Designing a minibinder against a Fur family regulator

The target is a Fur family transcriptional regulator from Klebsiella pneumoniae.

Target sequence: MTPLRERVYNFVSHAKEKGISAYQILELMKKYNPNAKPATVYRSLDYLQQAGIIVKIECCSKFIKKNNLSSDVVTIFLICSNCGTIIQHTDHLIHTYIEKKAIDYGCAVQKKDIEVKVICPDCRGKG

Starting binder sequence: GSEEEIIREFRFILEFILEAMESGDPDGAKRIIEEFAEDDEIPEEVKAILRELLKNGGNIEAVIRAFLRV

Folding the sequences together gives this model.
Amino acid sequence: MTPLRERVYNFVSHAKEKGISAYQILELMKKYNPNAKPATVYRSLDYLQQAGIIVKIECCSKFIKKNNLSSDVVTIFLICSNCGTIIQHTDHLIHTYIEKKAIDYGCAVQKKDIEVKVICPDCRGKG
Amino acid sequence: GSEEEIIREFRFILEFILEAMESGDPDGAKRIIEEFAEDDEIPEEVKAILRELLKNGGNIEAVIRAFLRV
Repeated sequence: MTPLRERVYNFVSHAKEKGISAYQILELMKKYNPNAKPATVYRSLDYLQQAGIIVKIECCSKFIKKNNLSSDVVTIFLICSNCGTIIQHTDHLIHTYIEKKAIDYGCAVQKKDIEVKVICPDCRGKG
Repeated sequence: GSEEEIIREFRFILEFILEAMESGDPDGAKRIIEEFAEDDEIPEEVKAILRELLKNGGNIEAVIRAFLRV
């Protein structure tokens, strides 16, 4: 991985459960290199997604590091509708069930990251 | 690349621009469009669309939201 791609990965990793947008990454990049270009951010994020080490959360257009890269689990992202906190749950049993159902329908699973909108415990507690 | 890759790239660029606008940075949004339109590795089909967005200025956010269905 190039030094630039590693820097973008580190920005995504340090964003933790909040995730980070491409716009936010560009702003951080400009602190190190005022000439940072948005196309560079795009190409770095595209590479990291294709490598499977980060995921784009479609509902909020944020990127997050995957906690578990094992091919025998499914990752379920629980995204708080109120504060945007993202919880990652990985599950082998749900993975097995999805694979079985896909086979039953004659399908092959290509992607099994799941987004679920929730209200997180902190937001539920504040009523 | 393939048509799927072009569409994925285009969606990424539009989401990028939309966030700059939602962050209250319309000048930043315009700069992002201009920099993508000048990039040698971006497909000309995508760059042509970006140049049209710059020309039509007034409703960029609404057009992007309609395309992204958000």

All the structures and effects described here come from computation, and none has been measured in an experiment.

We begin by changing the binder's Ile13 to Tyr, which is computed to be favorable. The isoleucine, on the first helix, has no steady contact with the target, whereas the longer tyrosine reaches target Pro38 and Ala39. Covering these small nonpolar residues with a ring probably helps, although the binder also shifts, and its Phe12 and Phe16 give up some packing. This design becomes the current lead, on which we build.

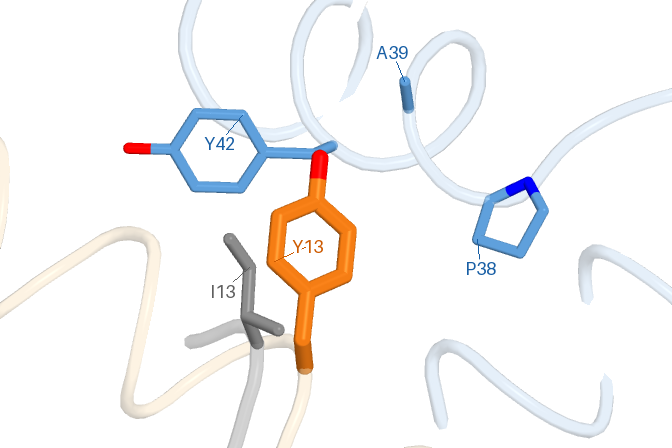
Ile13 to Tyr beside target Pro38, Ala39 and Tyr42, with the old side chain in gray, the new one in orange and target residues in blue. In every panel, a dashed line is a polar contact in that particular model; the description keeps to bonds found in a majority of the models.

Further along that helix we take Glu19 to Phe, and the computed effect is unfavorable. The glutamate hydrogen bonds to target Ser21 and rests against target Tyr23. Phenylalanine touches both, but its side chain cannot form that bond, which suggests that this spot needs a polar partner. We keep the current lead.

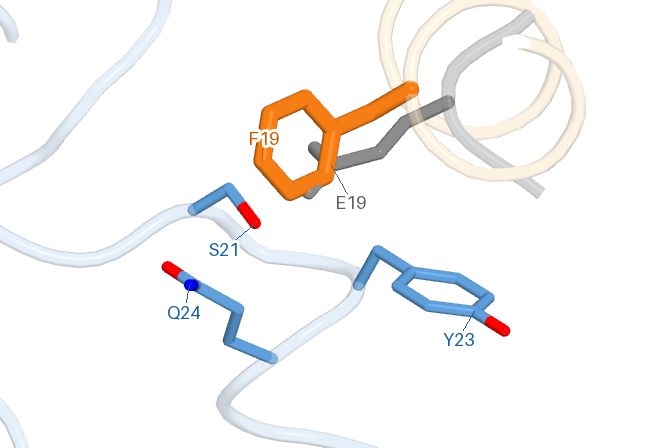
Glu19 to Phe, with target Ser21, Tyr23 and Gln24.

The next design pairs Glu19 to Gln with Glu35 to Asp, and is computed to be favorable. Gln19 hydrogen bonds to the target backbone at Ala22, Tyr23 and Ser61, plausibly because an amide can both donate and accept. On the second helix, Asp35 forms a salt bridge with target Lys30 and touches target Pro38, where the glutamate had no steady partner. Either replacement could account for the gain, and both go forward.

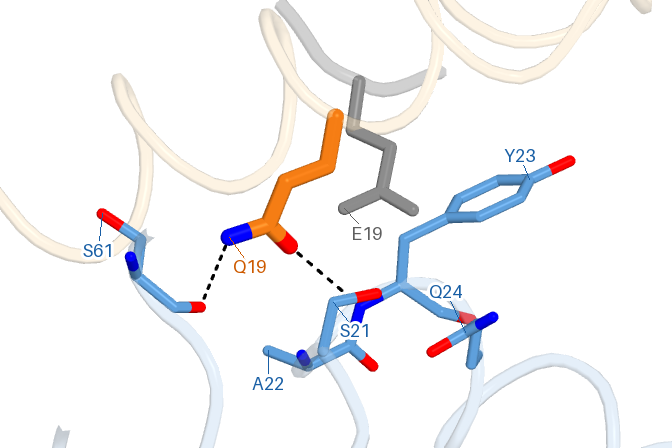
Glu19 to Gln among target Ser21, Ala22, Tyr23 and Ser61.

Now we try Glu15 to Thr with Asp39 to Phe, a pair computed to be strongly unfavorable. In the current lead, Glu15 forms a salt bridge with target Lys56, and Asp39, in a loop, hydrogen bonds to the backbone of target Ala39. Removing these polar links may be the problem, but the variant cannot be placed reliably on the target, so its contacts are unknown.

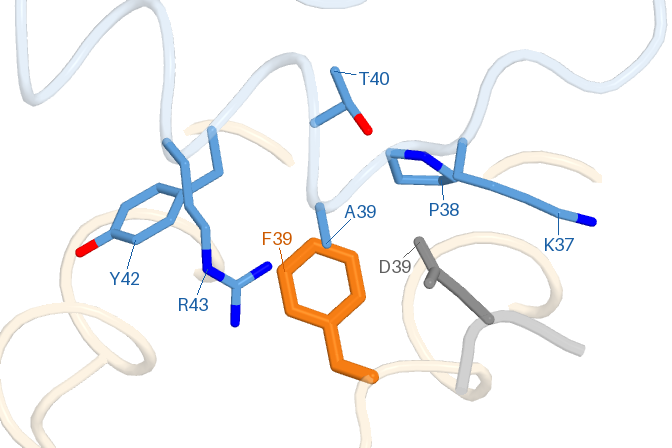
Asp39 to Phe, laid onto the earlier pose near target Lys37, Pro38 and Ala39.

Changing Phe36 to Tyr and Glu41 to Trp is also computed to be very unfavorable. Binder Phe36, on the second helix, lies against target Pro38, and the loop residue Glu41 has a backbone hydrogen bond to target Arg43. No dependable arrangement of the complex emerges. The added bulk, or the loss of an acid near that arginine, could be responsible.

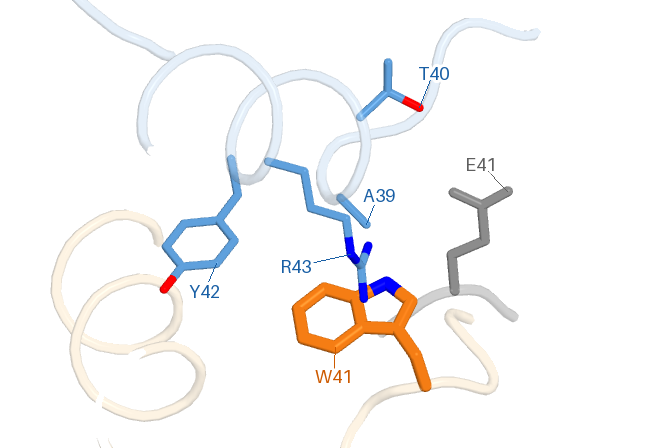
Glu41 to Trp, overlaid on the earlier pose by target Ala39, Tyr42 and Arg43.

Back on the first helix, we combine Arg8 to Glu with Phe12 to Trp. The computed result is sharply unfavorable, and the binder's position becomes uncertain. Arg8 had formed a salt bridge with target Asp46, which a glutamate might repel. Phe12 had fitted among target Ala22, Val41, Tyr42 and Leu45, where tryptophan may be too large. The current lead stands.

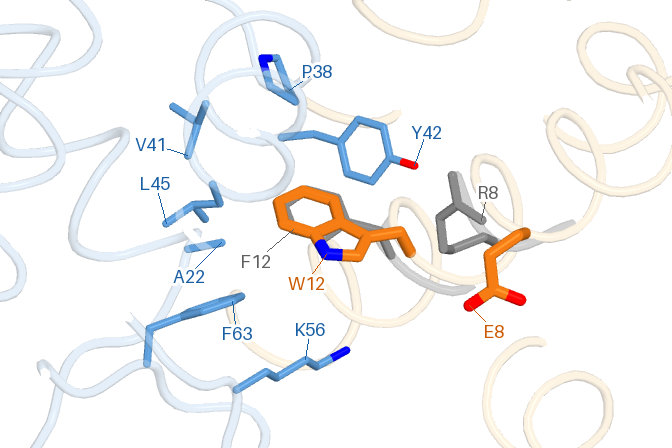
Phe12 to Trp and Arg8 to Glu, with target residues including Ala22, Val41, Tyr42 and Leu45.

What about Arg8 to His with Phe36 to Leu? This is computed to be favorable, and becomes the current lead. His8 trades the salt bridge to target Asp46 for packing and a hydrogen bond with target Tyr42, while Leu36 keeps the contact with target Pro38. Engaging the tyrosine may outweigh the losses, which include the bridge from binder Asp35 to target Lys30, but we cannot separate the two replacements.

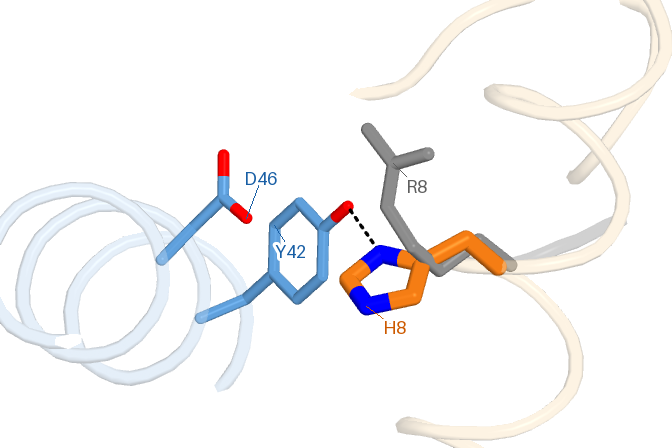
Arg8 to His, with target Tyr42 and Asp46.

A single replacement, Phe16 to Gln, is computed to be highly unfavorable. The phenylalanine sits midway along the first helix, against target Ala22, Tyr23, Leu26 and Pro38. The variant has no trustworthy placement, but a reasonable inference is that this largely nonpolar patch offers an amide little in return for the water it must shed.

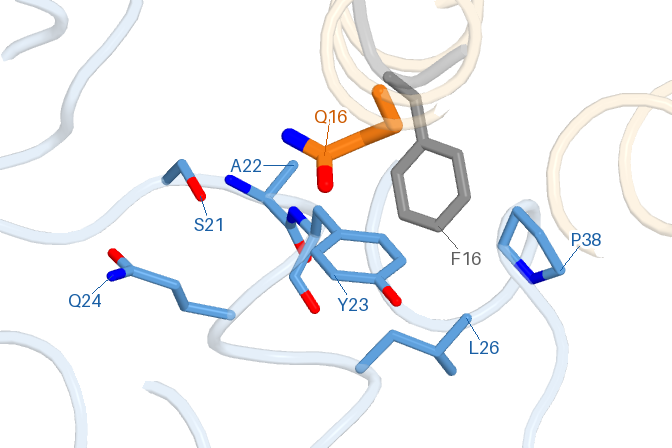
Phe16 to Gln, set on the earlier pose among target Ala22, Tyr23, Leu26 and Pro38.

Next come Glu9 to Pro and Tyr13 to Phe, together computed to be unfavorable. Both positions still touch target Tyr42, but the binder shifts, Phe13 lacks the tyrosine's contacts with target Pro38 and Ala39, and binder His8 lets go of target Tyr42. Proline may disturb the helix, or the missing hydroxyl may matter. We keep neither.

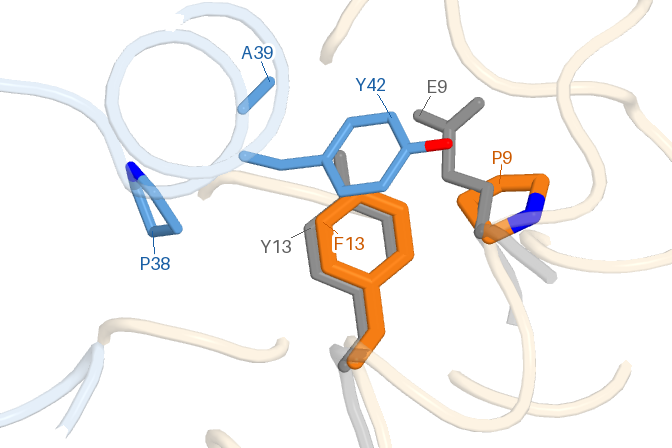
Tyr13 to Phe and Glu9 to Pro, near target Pro38, Ala39 and Tyr42.

With Glu5 to Arg and Glu9 to Ala, the computed effect is again unfavorable. Near the start of the first helix, Glu5 only grazes target Tyr42, and Arg5 finds no lasting partner. Ala9 still meets that tyrosine. Elsewhere, binder Tyr13 leaves target Pro38 while binder Asp25 gains a hydrogen bond to target Tyr23, so the contacts give no clear explanation.

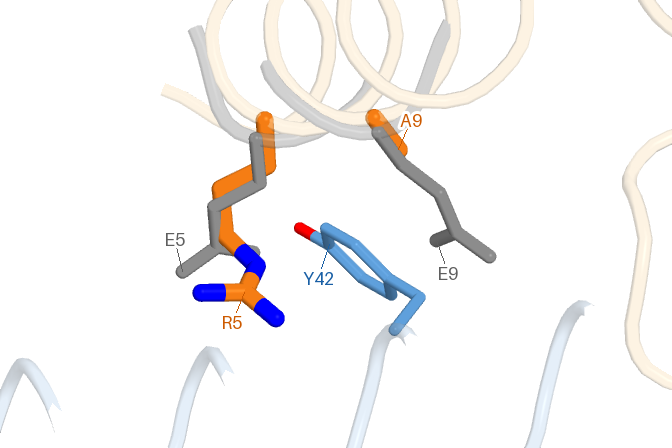
Glu9 to Ala and Glu5 to Arg, beside target Tyr42.

We then change Arg11 to Lys and Phe16 to Met, and the design is computed to be favorable. Met16 retains the phenylalanine's target partners and adds Val41, perhaps because a flexible hydrophobic chain follows the surface more closely. Lys11 just brushes target Glu58, where arginine had no steady contact. Binder Phe12 also reaches target Phe63, and binder Asp25 engages target Tyr23. Both replacements enter the current lead, with the credit unresolved.

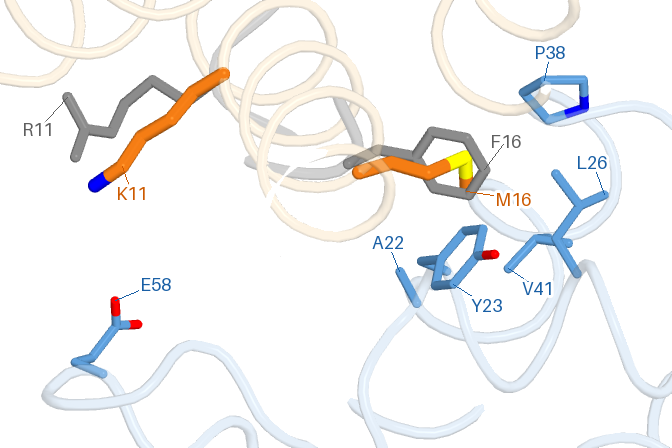
Phe16 to Met and Arg11 to Lys, with target Ala22, Tyr23, Leu26, Pro38, Val41 and Glu58.

Taking Gln19 to Arg and Glu41 to Arg is computed to be strongly unfavorable, leaving no reliable model of the complex. Arginine may be too long for the site where Gln19 bonds to the target backbone. And since binder Glu41 now forms a salt bridge with target Arg43, reversing its charge could turn attraction into repulsion.

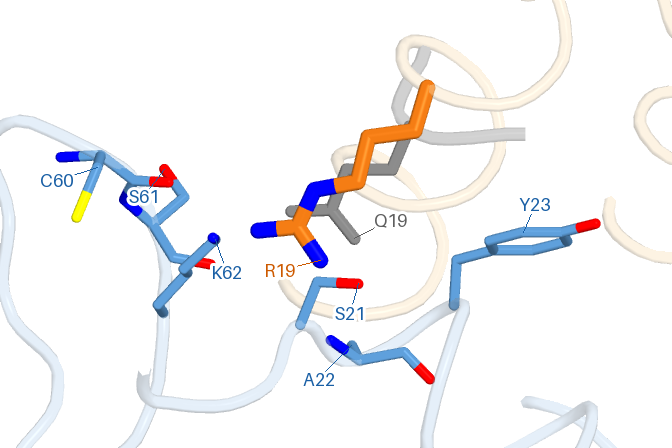
Gln19 to Arg, superimposed on the earlier pose near target Ser21, Ala22, Tyr23 and Ser61.

Another design joins Tyr13 to Arg with Gln19 to Glu, and its computed effect is very unfavorable. Arg13 keeps target Pro38 but loses Ala39 and Tyr42. Glu19 still bonds to the target backbone at Tyr23, but no longer at Ala22 or Ser61. That fits the idea that the amide's donor group matters, though the loss of the ring at position 13 may count as much.

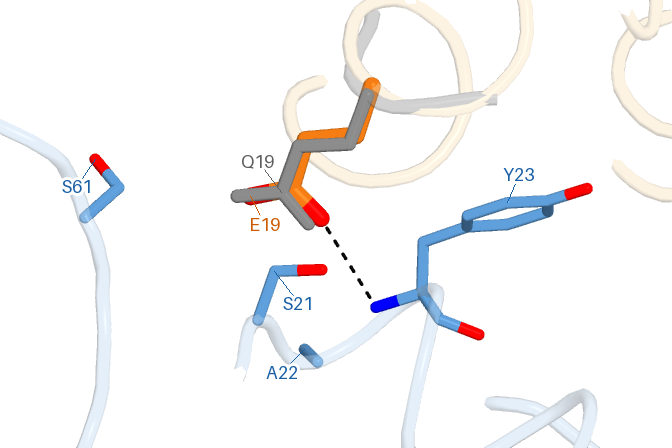
Gln19 to Glu, with target Ser21, Ala22, Tyr23 and Ser61.

Now we make four replacements at once: Ala37 to Ile, Ile42 to Val, Gly57 to Pro and Val70 to Gln. The set is computed to be favorable, and all four are carried forward. Binder positions 37 and 57, in the second and fourth helices, and 70, at the chain's end, have no steady target contact before or after. In the loop, Val42 merely skims target Ala39, which the isoleucine had rested against. The contacts do not explain this gain.

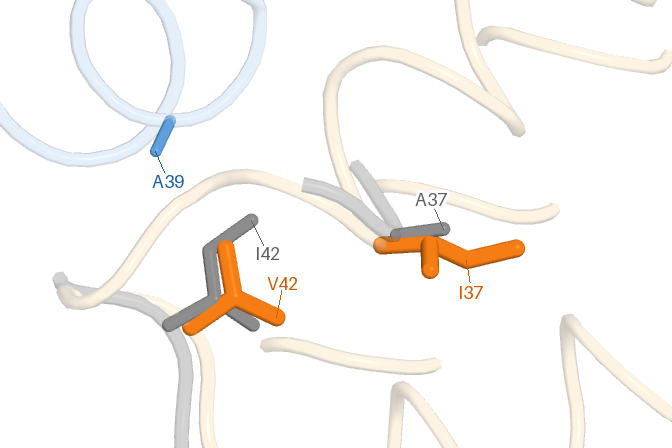
Ile42 to Val and Ala37 to Ile, with target Ala39.

On the first helix we try His8 to Met, Tyr13 to Phe, Met16 to Val and Ser23 to Val, a combination computed to be unfavorable by a wide margin. Met8 loses the hydrogen bond to target Tyr42, and Phe13 no longer lies against that ring. The short Val16 keeps target Ala22 and Tyr23 but misses Pro38 and Val41, while binder Val23 preserves the contact with target Tyr23. Thinner packing at several places is the likely cause.

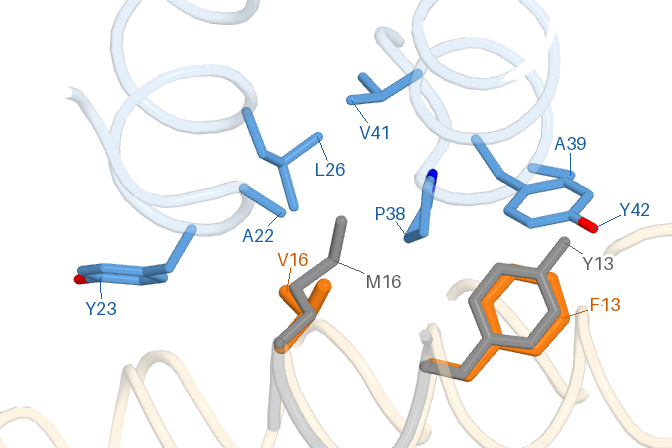
Met16 to Val and Tyr13 to Phe, with target residues including Ala22, Tyr23, Pro38, Val41 and Tyr42.

For Phe12 to Tyr with Tyr13 to His, the computed outcome is strongly unfavorable. Tyr12 holds on to target Tyr42, Leu45 and Phe63 but loses Ala22 and Val41, possibly because its hydroxyl is poorly suited to that nonpolar site. The smaller His13 hardly reaches target Ala39 and Tyr42, and binder His8 loses its hydrogen bond too. Keeping both positions aromatic is apparently not enough.

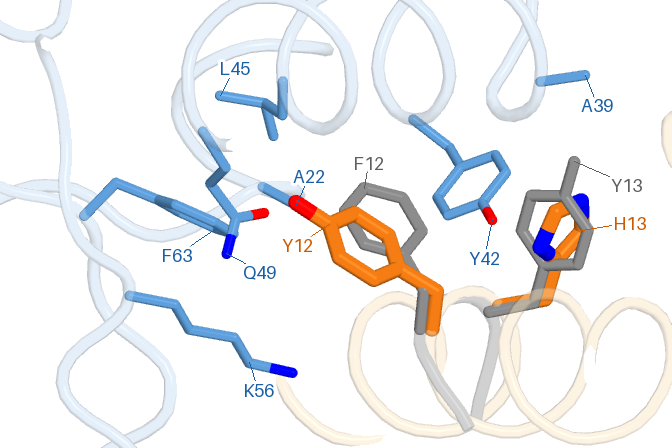
Phe12 to Tyr and Tyr13 to His, near target Ala22, Ala39, Tyr42, Leu45 and Phe63.

Changing Ser23 to Ala and Glu41 to Asp is computed to be about neutral. Ala23 still rests on target Tyr23, and Asp41 keeps the salt bridge with target Arg43, though without the glutamate's packing. The important chemistry seems to be preserved, and we leave the current lead as it is.

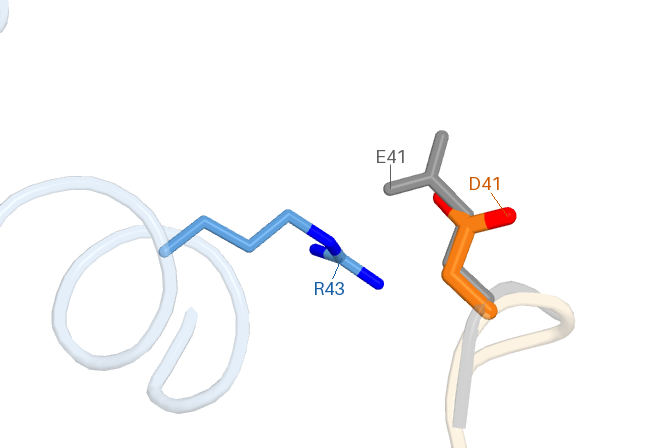
Glu41 to Asp, with target Arg43.

The best design overall is therefore the one that introduces Ile37, Val42, Pro57 and Gln70, while inheriting His8, Lys11, Tyr13, Met16, Gln19, Asp35 and Leu36. It is computed to be far more favorable than the starting binder, and its interface is predicted with confidence.

Final binder sequence: GSEEEIIHEFKFYLEMILQAMESGDPDGAKRIIEDLIEDDEVPEEVKAILRELLKNPGNIEAVIRAFLRQ

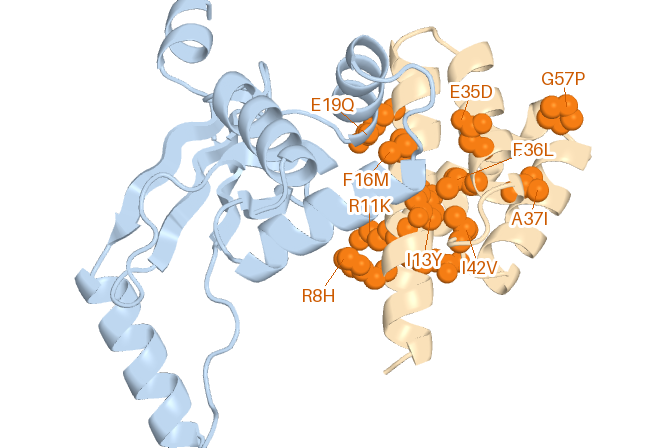
The whole final complex, with the target in pale blue, the binder in pale orange and side chains that differ from the start as orange spheres.

So what does this target want from a binder? The predictions favor a first helix with a hydrophobic center. Phe12 fits among target Ala22, Val41, Tyr42, Leu45 and Phe63, and a sizable nonpolar side chain at position 16, methionine in the best design, spans target Ala22, Tyr23, Pro38 and Val41. Beside them, Tyr13 covers target Pro38, Ala39 and Tyr42. Hydrogen bonds flank this center, from His8 to target Tyr42 and from the amide of Gln19 to the target backbone. The evidence is most direct at binder positions 13, 16 and 19, each of which is changed on its own.

Around the edge, the predictions favor keeping acids at binder positions 15 and 41, opposite target Lys56 and Arg43, and a nonpolar residue at 36 against target Pro38. Either serine or alanine serves at binder position 23. They disfavor glutamine at 16 and phenylalanine at 19. With less certainty, because these replacements come in combinations, they also argue against enlarging Phe12, replacing Tyr13, shortening Met16, charging position 19, putting proline at 9, or facing the target's charged residues with new charges of the same sign.